# A nanobody against UPF0342 protein AKL21_01710

Our starting design is a nanobody that rests all three CDR loops against a largely helical surface of its target, UPF0342 protein AKL21_01710.

Starting design: QWQLVESGGGLVQAGGSLRLSCTASGFTLVAFSMGWYRQTAGNEREWVAAIGVAGGTKYADSVKGRFTISRDNAKNTVYLQMNSLKPEDTAVYYCAAGNKLGPIGPGDVDYWGQGTPVTVSS

Target: MANIYDTANQLEREIRESQQFGDLKASFERLKENQEAHALFQEFQQLQQGLHEKMMSGEEISEEDAKKAQELAERVQKEDLINELMQKEQAFSAVVNDLNRIIMGPVHELYN

Here is the predicted structure of the unmutated complex.
């Protein structure tokens, strides 16, 4: 009989083979093949991380920070490869959320 | 210091409408995915709706067709338009933000607001 961790490892393998993960992986590979789009994606991630660090340290977000964020967000909104990636992330996140709901079912039954 | 501040909550009759607002200070919303969660006493926060950096939206099944999330980056504000309200929509509603580019879902929240109570009476 498989124990709970053997079952979890089998689930991980099935996730790797799922349509939703395959689509996410393919969309990320397409993004990486476009140097400009990939650089934009990385730049926006770096902006988010920088803003996060300022927020956690109590440092003020400057008008310059806000202007940069607005400009990058507008470029991100126009980049089809990034929008495709976000759609595939959303589809994959839905799978993970469904699995979490199933896993948490016994706990929810105890408290409701 | 940064904060997310919700407003627009209150008492409303079943079938009515409310619009919640969430305004950021000390950081810019345009760089983050935004969402709304709700919580009743003694329960975990329930995801309600999300909007990504690029404007893509996603809704919990319990609110699809009744609630609409939107954002106004110029006002540094995100909205939740709640129509056809039901008593089961009664909760404290929280604004949320995440470092994800797409719509945030359960477990994706990096920043929480203070919450605004909504009561829907029959």
């Amino acid at each position: 009989m498989a124990n709970i961790y053997d079952t979890a490892n089998q689930l991980e393998r099935e996730i790797r083979e799922s349509q939703q993960f395959g689509d996410l992986k393919a969309s990320f590979e397409r993004l990486k093949e476009n140097q400009e789009a990939h650089a934009l994606f990385q730049e926006f991630q770096q902006l988010q991380q920088g803003l996060h660090e300022k927020m956690m340290s109590g440092e003020e977000i400057s008008e310059e920070d806000a202007k940069k964020a607005q400009e990058l967000a507008e470029r991100v909104q126009k980049e089809d490869l990034i929008n495709e990636l976000m759609q595939k992330e959303q589809a994959f996140s839905a799978v993970v959320n469904d699995l979490n709901r199933i896993i948490m079912g016994p706990v929810h039954e105890l408290y409701n | 210091q940064w904060q997310l501040v919700e407003s627009g909550g209150g008492l409303v009759q079943a079938g009515g409408s409310l619009r919640l607002s969430c305004t950021a200070s000390g950081f810019t919303l345009v760089a983050f995915s935004m969402g709304w969660y709700r919580q009743t006493a003694g329960n975990e926060r329930e995801w309600v709706a999300a909007i990504g950096v690029a404007g893509g939206t996603k809704y919990a099944d319990s609110v699809k067709g009744r609630f609409t999330i939107s954002r106004d980056n110029a006002k540094n504000t995100v909205y939740l338009q709640m129509n056809s309200l039901k008593p089961e929509d009664t909760a404290v509603y929280y604004c949320a933000a995440g470092n994800k580019l797409g719509p945030i879902g359960p477990g994706d929240v990096d920043y929480w607001g203070q919450g605004t109570p909504v009561t829907v009476s029959s």

Every structure and outcome here comes from computational prediction, with no assay behind it. Numbering runs sequentially along each chain, without an antibody scheme.

The binder's Trp2, Phe27, Phe32 and Tyr111 gather around target Met55. CDR2 lies against target Phe44 and Gln77, while CDR3 reaches from target His52 to Gln90. Each trial edits the best design so far, the template, and is judged against it.

## CDR1 and the middle of CDR3

Trial 1 changes threonine 28 to proline and aspartate 108 to glycine. The threonine touches target Ala66; the aspartate has no steady contact. Predicted binding is stronger, and the pair enters the template. Pro28 nestles among target Leu51, Ile61, Ala66 and Ala69, a plausible hydrophobic gain, though neither edit is tested alone.

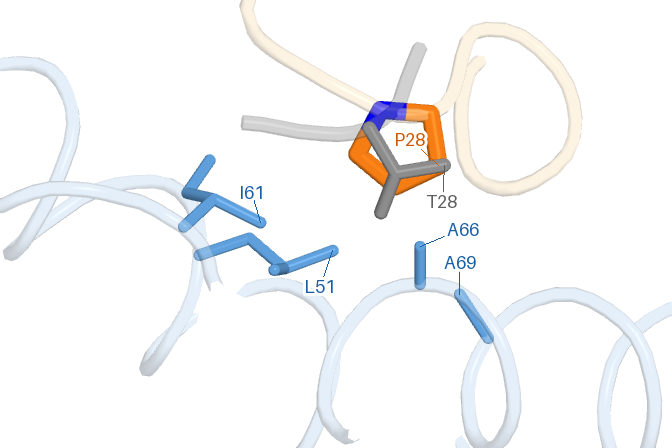
Threonine 28 to proline, with the old side chain gray, the new one orange, and target Leu51, Ile61, Ala66 and Ala69 blue. Dashes in these pictures mark polar contacts in a single prediction; a bond that most other predictions lack is treated as absent in the text.

Trial 2 changes isoleucine 104 to leucine, at a position without steady target contact. The edit is predicted to be tolerated, and the template stays. Leucine only grazes target Gln90, probably too lightly to matter.

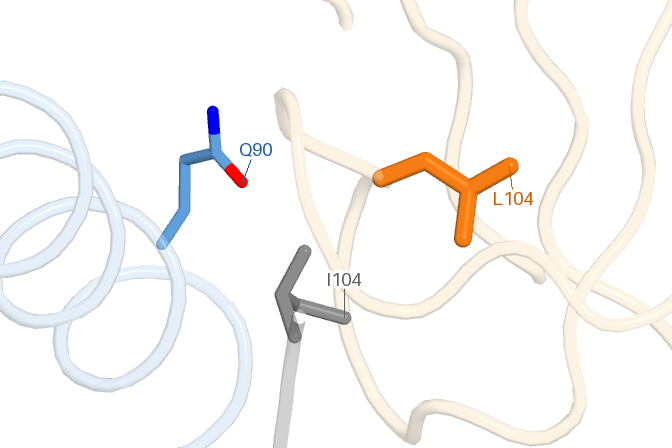
Isoleucine 104 to leucine near target Gln90, with the old binder laid onto the new pose.

Trial 3 repeats that edit and adds glycine 26 to tryptophan, where glycine brushes target Ile61. The modelled interface deteriorates sharply, and the binder cannot be placed reliably. Since Leu104 alone makes little difference, suspicion falls on the bulky tryptophan.

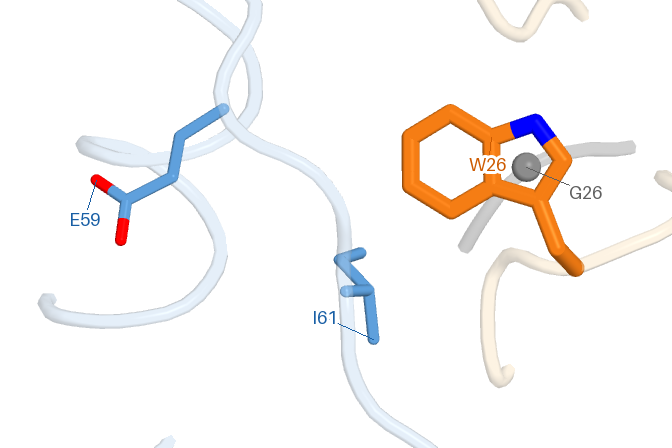
Glycine 26 to tryptophan near target Glu59 and Ile61.

## Around target Gln48 and Ala69

Trial 4 changes asparagine 99 to arginine. The asparagine only skims target Gln48 and His52. This is predicted to improve binding, and we keep it. Arg99 lies against both residues and hydrogen-bonds to target Gln49 and, through its backbone, Gln48. Its longer reach probably suits this polar patch.

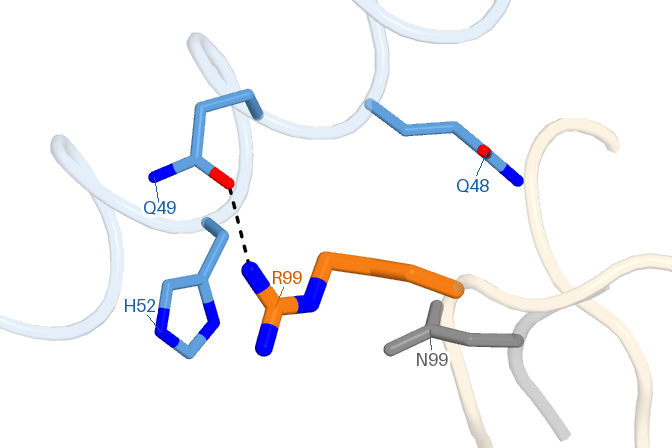
Asparagine 99 to arginine beside target Gln48, Gln49 and His52.

Trial 5 combines proline 28 to leucine with alanine 31 to leucine. The proline occupies its hydrophobic patch, and the alanine's backbone bonds to target Gln48. Predicted binding is much weaker. Leu28 loses target Ala69, while Leu31 meets it along with target Phe44, Leu47 and Leu51. Binder Trp2 also loses a hydrogen bond, so the extra bulk may displace its surroundings.

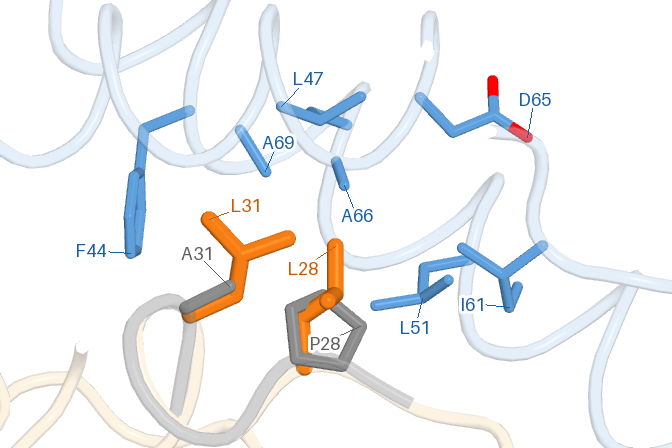
Proline 28 to leucine and alanine 31 to leucine, with target Phe44, Leu51, Ile61 and Ala69.

Trial 6 changes valine 30 to asparagine and alanine 54 to leucine. The valine touches target Ala69, Gln70 and Ala73; the alanine, target Gln77 and Met86. The pair is predicted to impair binding. Leu54 adds target Val76 and Asn83, but Asn30 loses both alanines, which may outweigh that gain.

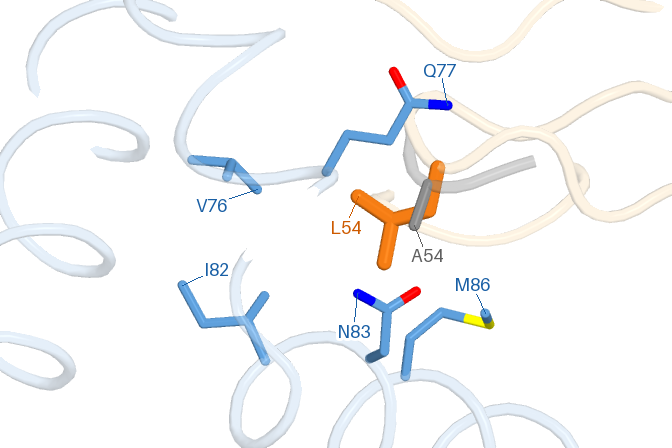
Alanine 54 to leucine among target Val76, Gln77, Asn83 and Met86.

Trial 7 takes glycine 26 to isoleucine, beside target Ile61, and valine 30 to tyrosine, on those same alanines. The modelled interface deteriorates greatly. Ile26 meets Ile61 and Tyr30 bonds to the backbone of target Ala66, but binder Pro28 loses both partners. The larger residues may crowd it out.

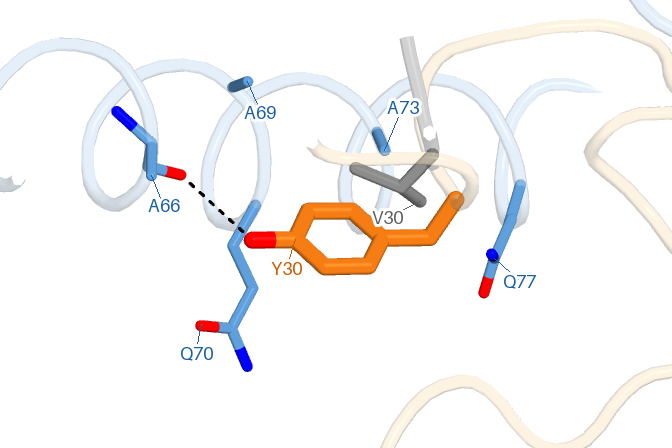
Valine 30 to tyrosine beside target Ala66, Ala69, Gln70 and Ala73.

Trial 8 pairs glycine 26 to methionine, again near target Ile61, with arginine 99 to leucine, where arginine holds target Gln48, Gln49 and His52. This is predicted to be very damaging. Met26 touches target Glu60, and Leu99 keeps the packing without the hydrogen bonds. Their loss may contribute, as may binder Tyr111's reduced packing.

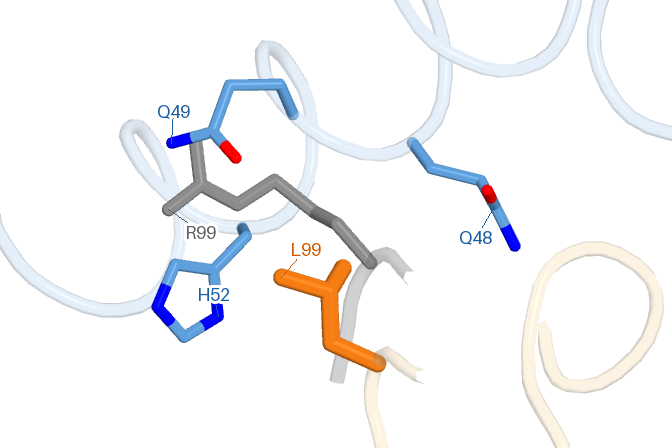
Arginine 99 to leucine beside target Gln48, Gln49 and His52.

## Around target Met86 and across to Met55

Trial 9 changes leucine 101 to asparagine. The leucine rests on target Phe41, Phe44 and Met86. Predicted binding is much stronger, and the edit joins the template. Asn101 leaves the phenylalanines, hydrogen-bonds to the Met86 backbone and lies against target Glu89 and Gln90. A well-placed amide seems worth more here than hydrophobic contact.

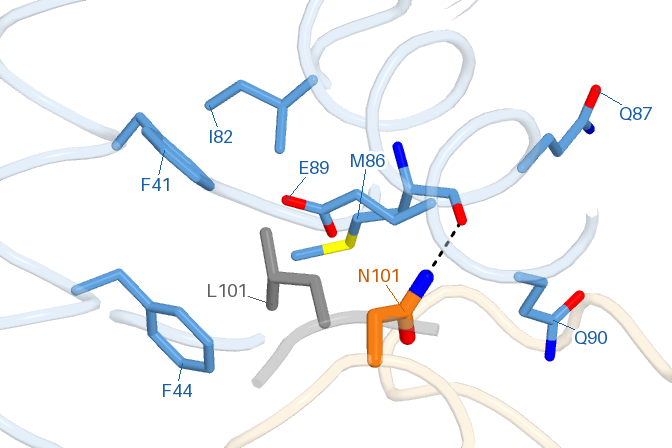
Leucine 101 to asparagine among target Phe41, Phe44, Met86, Glu89 and Gln90.

Trial 10 changes proline 28 to leucine, in the patch around target Leu51, and alanine 54 to serine, where alanine now just grazes target Gln77, Asn83 and Met86. The pair is predicted to impair binding severely. No dependable pose emerges, so contacts cannot explain the result.

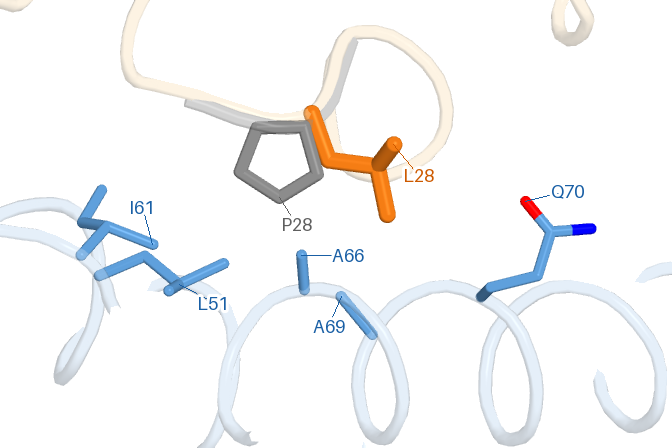
Proline 28 to leucine near target Leu51, Ile61, Ala66 and Ala69, with the variant laid onto the template's pose.

Trial 11 combines valine 30 to asparagine with tyrosine 111 to phenylalanine. The valine touches target Gln70 and Ala73; the tyrosine hydrogen-bonds to target His52 and covers Met55 and Met56. The modelled interface deteriorates. Asn30 gains a bond to the Gln70 backbone but loses Ala73, and Phe111 keeps its packing but lacks the bonding hydroxyl. Either loss could matter.

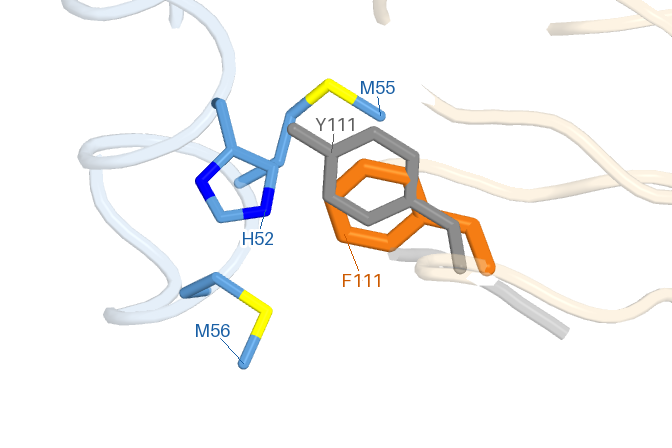
Tyrosine 111 to phenylalanine against target His52, Met55 and Met56.

## The helix carrying target Gln90

Trial 12 changes isoleucine 51 to glutamine, at the fringe of target Gln90. Predicted binding is essentially unchanged, so the template stands. Glutamine makes equally faint contact, which may explain the indifference.

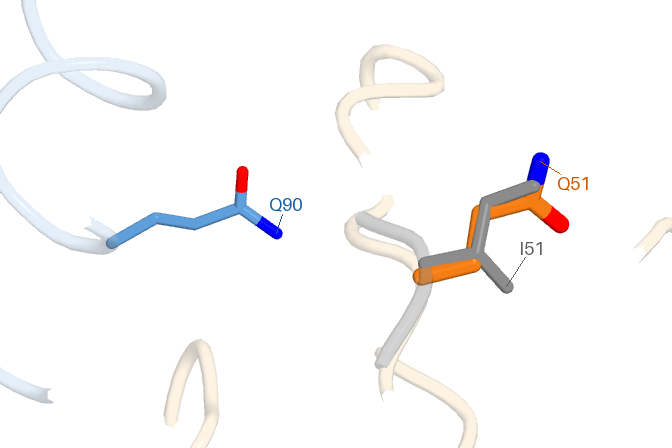
Isoleucine 51 to glutamine near target Gln90.

Trial 13 changes glycine 102 to alanine and isoleucine 104 to proline. The glycine brushes target Gln90; the isoleucine now skims target Ser93 and Asn97. Together the edits are predicted to be damaging. Neither new residue holds a steady contact, and both restrict the backbone, perhaps reshaping CDR3.

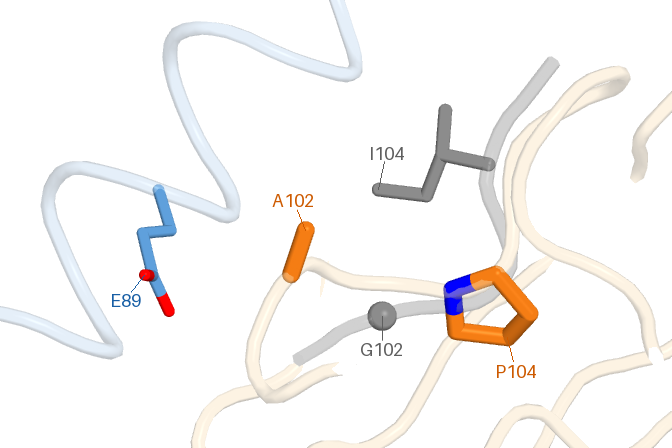
Glycine 102 to alanine and isoleucine 104 to proline near target Glu89, with the old binder laid onto the new pose.

Trial 14 takes asparagine 101 to phenylalanine and the lightly engaged isoleucine 104 to leucine. The asparagine bonds to target Met86. Predicted binding is far weaker. Phe101 contacts target Phe41, Phe44, Gln45 and Met86 without that bond, and Leu104 has no steady partner. Binder Gly56 also loses its bond to target Gln90.

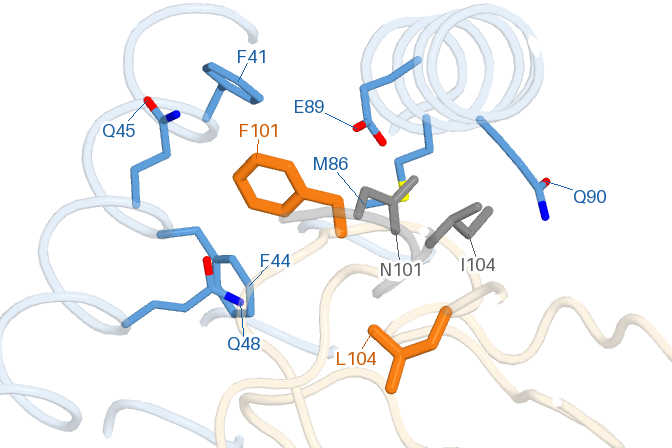
Asparagine 101 to phenylalanine and isoleucine 104 to leucine, with target Phe41, Phe44, Met86 and Gln90.

From the same starting contacts, trial 15 changes asparagine 101 to methionine and isoleucine 104 to leucine. The modelled interface deteriorates sharply. Met101 settles on target Phe41, Phe44 and Met86, and the same bonds vanish. Leu104 is tolerated on an earlier template, so losing the amide is the likelier cause in both trials.

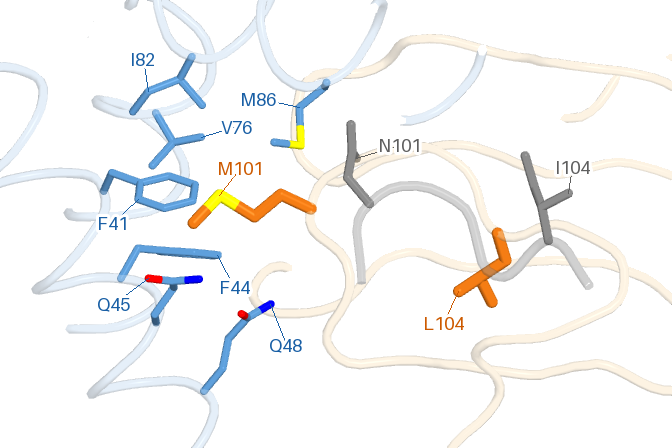
Asparagine 101 to methionine and isoleucine 104 to leucine, with target Phe41, Phe44 and Met86.

## Target His52 and the flank of CDR3

Trial 16 changes alanine 31 to serine and tyrosine 111 to phenylalanine. The old residues bond to target Gln48 and His52, respectively. The pair is predicted to impair binding greatly. Ser31 keeps its backbone bond, while Phe111 loses the His52 bond and contact with target Met56. The missing hydroxyl may matter, but serine could share the blame.

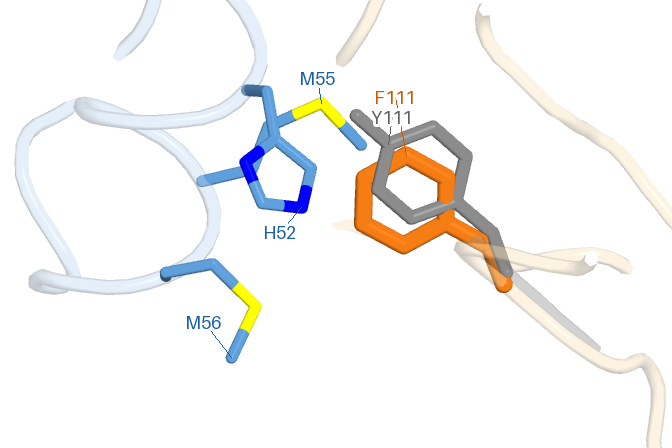
Tyrosine 111 to phenylalanine beside target His52, Met55 and Met56.

Trial 17 changes proline 106 to leucine, where proline has no lasting target contact. Predicted binding holds level, and we keep the template. Leucine finds no partner either, suggesting that this position lies outside the interface.

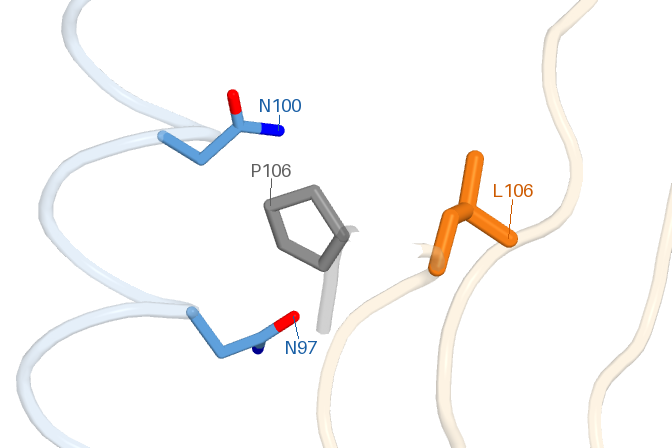
Proline 106 to leucine, with target Asn97 and Asn100.

Trial 18 changes aspartate 110 to leucine. The aspartate leans on target His52. Predicted binding is weaker. Leucine scarcely reaches the histidine, and binder Asn101 loses its bond to target Met86. A carboxylate probably suits this polar neighbor better.

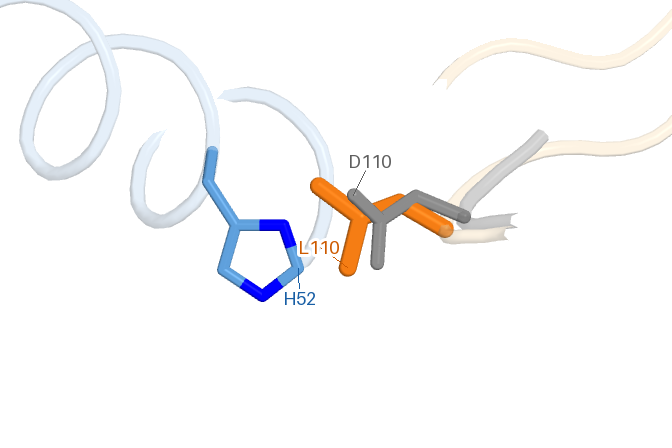
Aspartate 110 to leucine beside target His52.

## The whole interface

The best design is the template from trial 9, carrying Pro28, Arg99, Asn101 and Gly108. Its predicted binding is much stronger than the starting design's, and its interface is modelled with confidence.

Final design: QWQLVESGGGLVQAGGSLRLSCTASGFPLVAFSMGWYRQTAGNEREWVAAIGVAGGTKYADSVKGRFTISRDNAKNTVYLQMNSLKPEDTAVYYCAAGRKNGPIGPGGVDYWGQGTPVTVSS

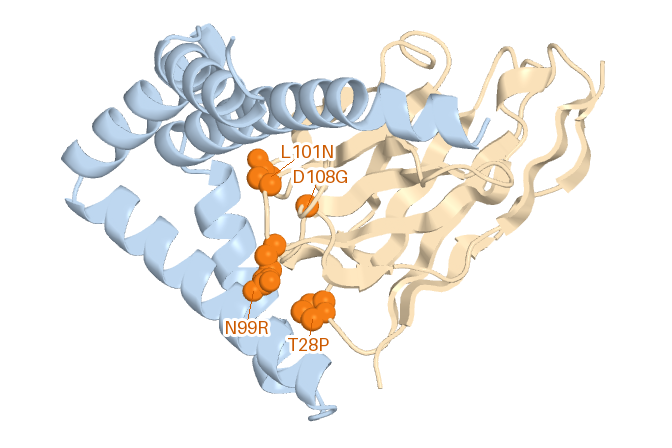
The final complex, with the target pale blue, the binder pale orange and side chains that differ from the start as orange spheres.

So what does this target want? The predictions favor aromatic binder residues at 2, 27, 32 and 111 around target Met55, and compact nonpolar ones in CDR1: Pro28, Val30 and Ala31. In CDR3 they favor polar partners: Arg99 reaching target Gln49, Asn101 bonding to the target's Met86 backbone, and Asp110 and Tyr111 meeting target His52.

They disfavor hydrophobic residues at binder positions 101 and 110. On the evidence of paired edits only, they also disfavor bulk at 26, 28 and 31, replacing Val30 or Arg99, removing Tyr111's hydroxyl, and stiffening the middle of CDR3. Larger side chains often add contacts here, yet the predictions prefer a compact fit with well-placed hydrogen bonds.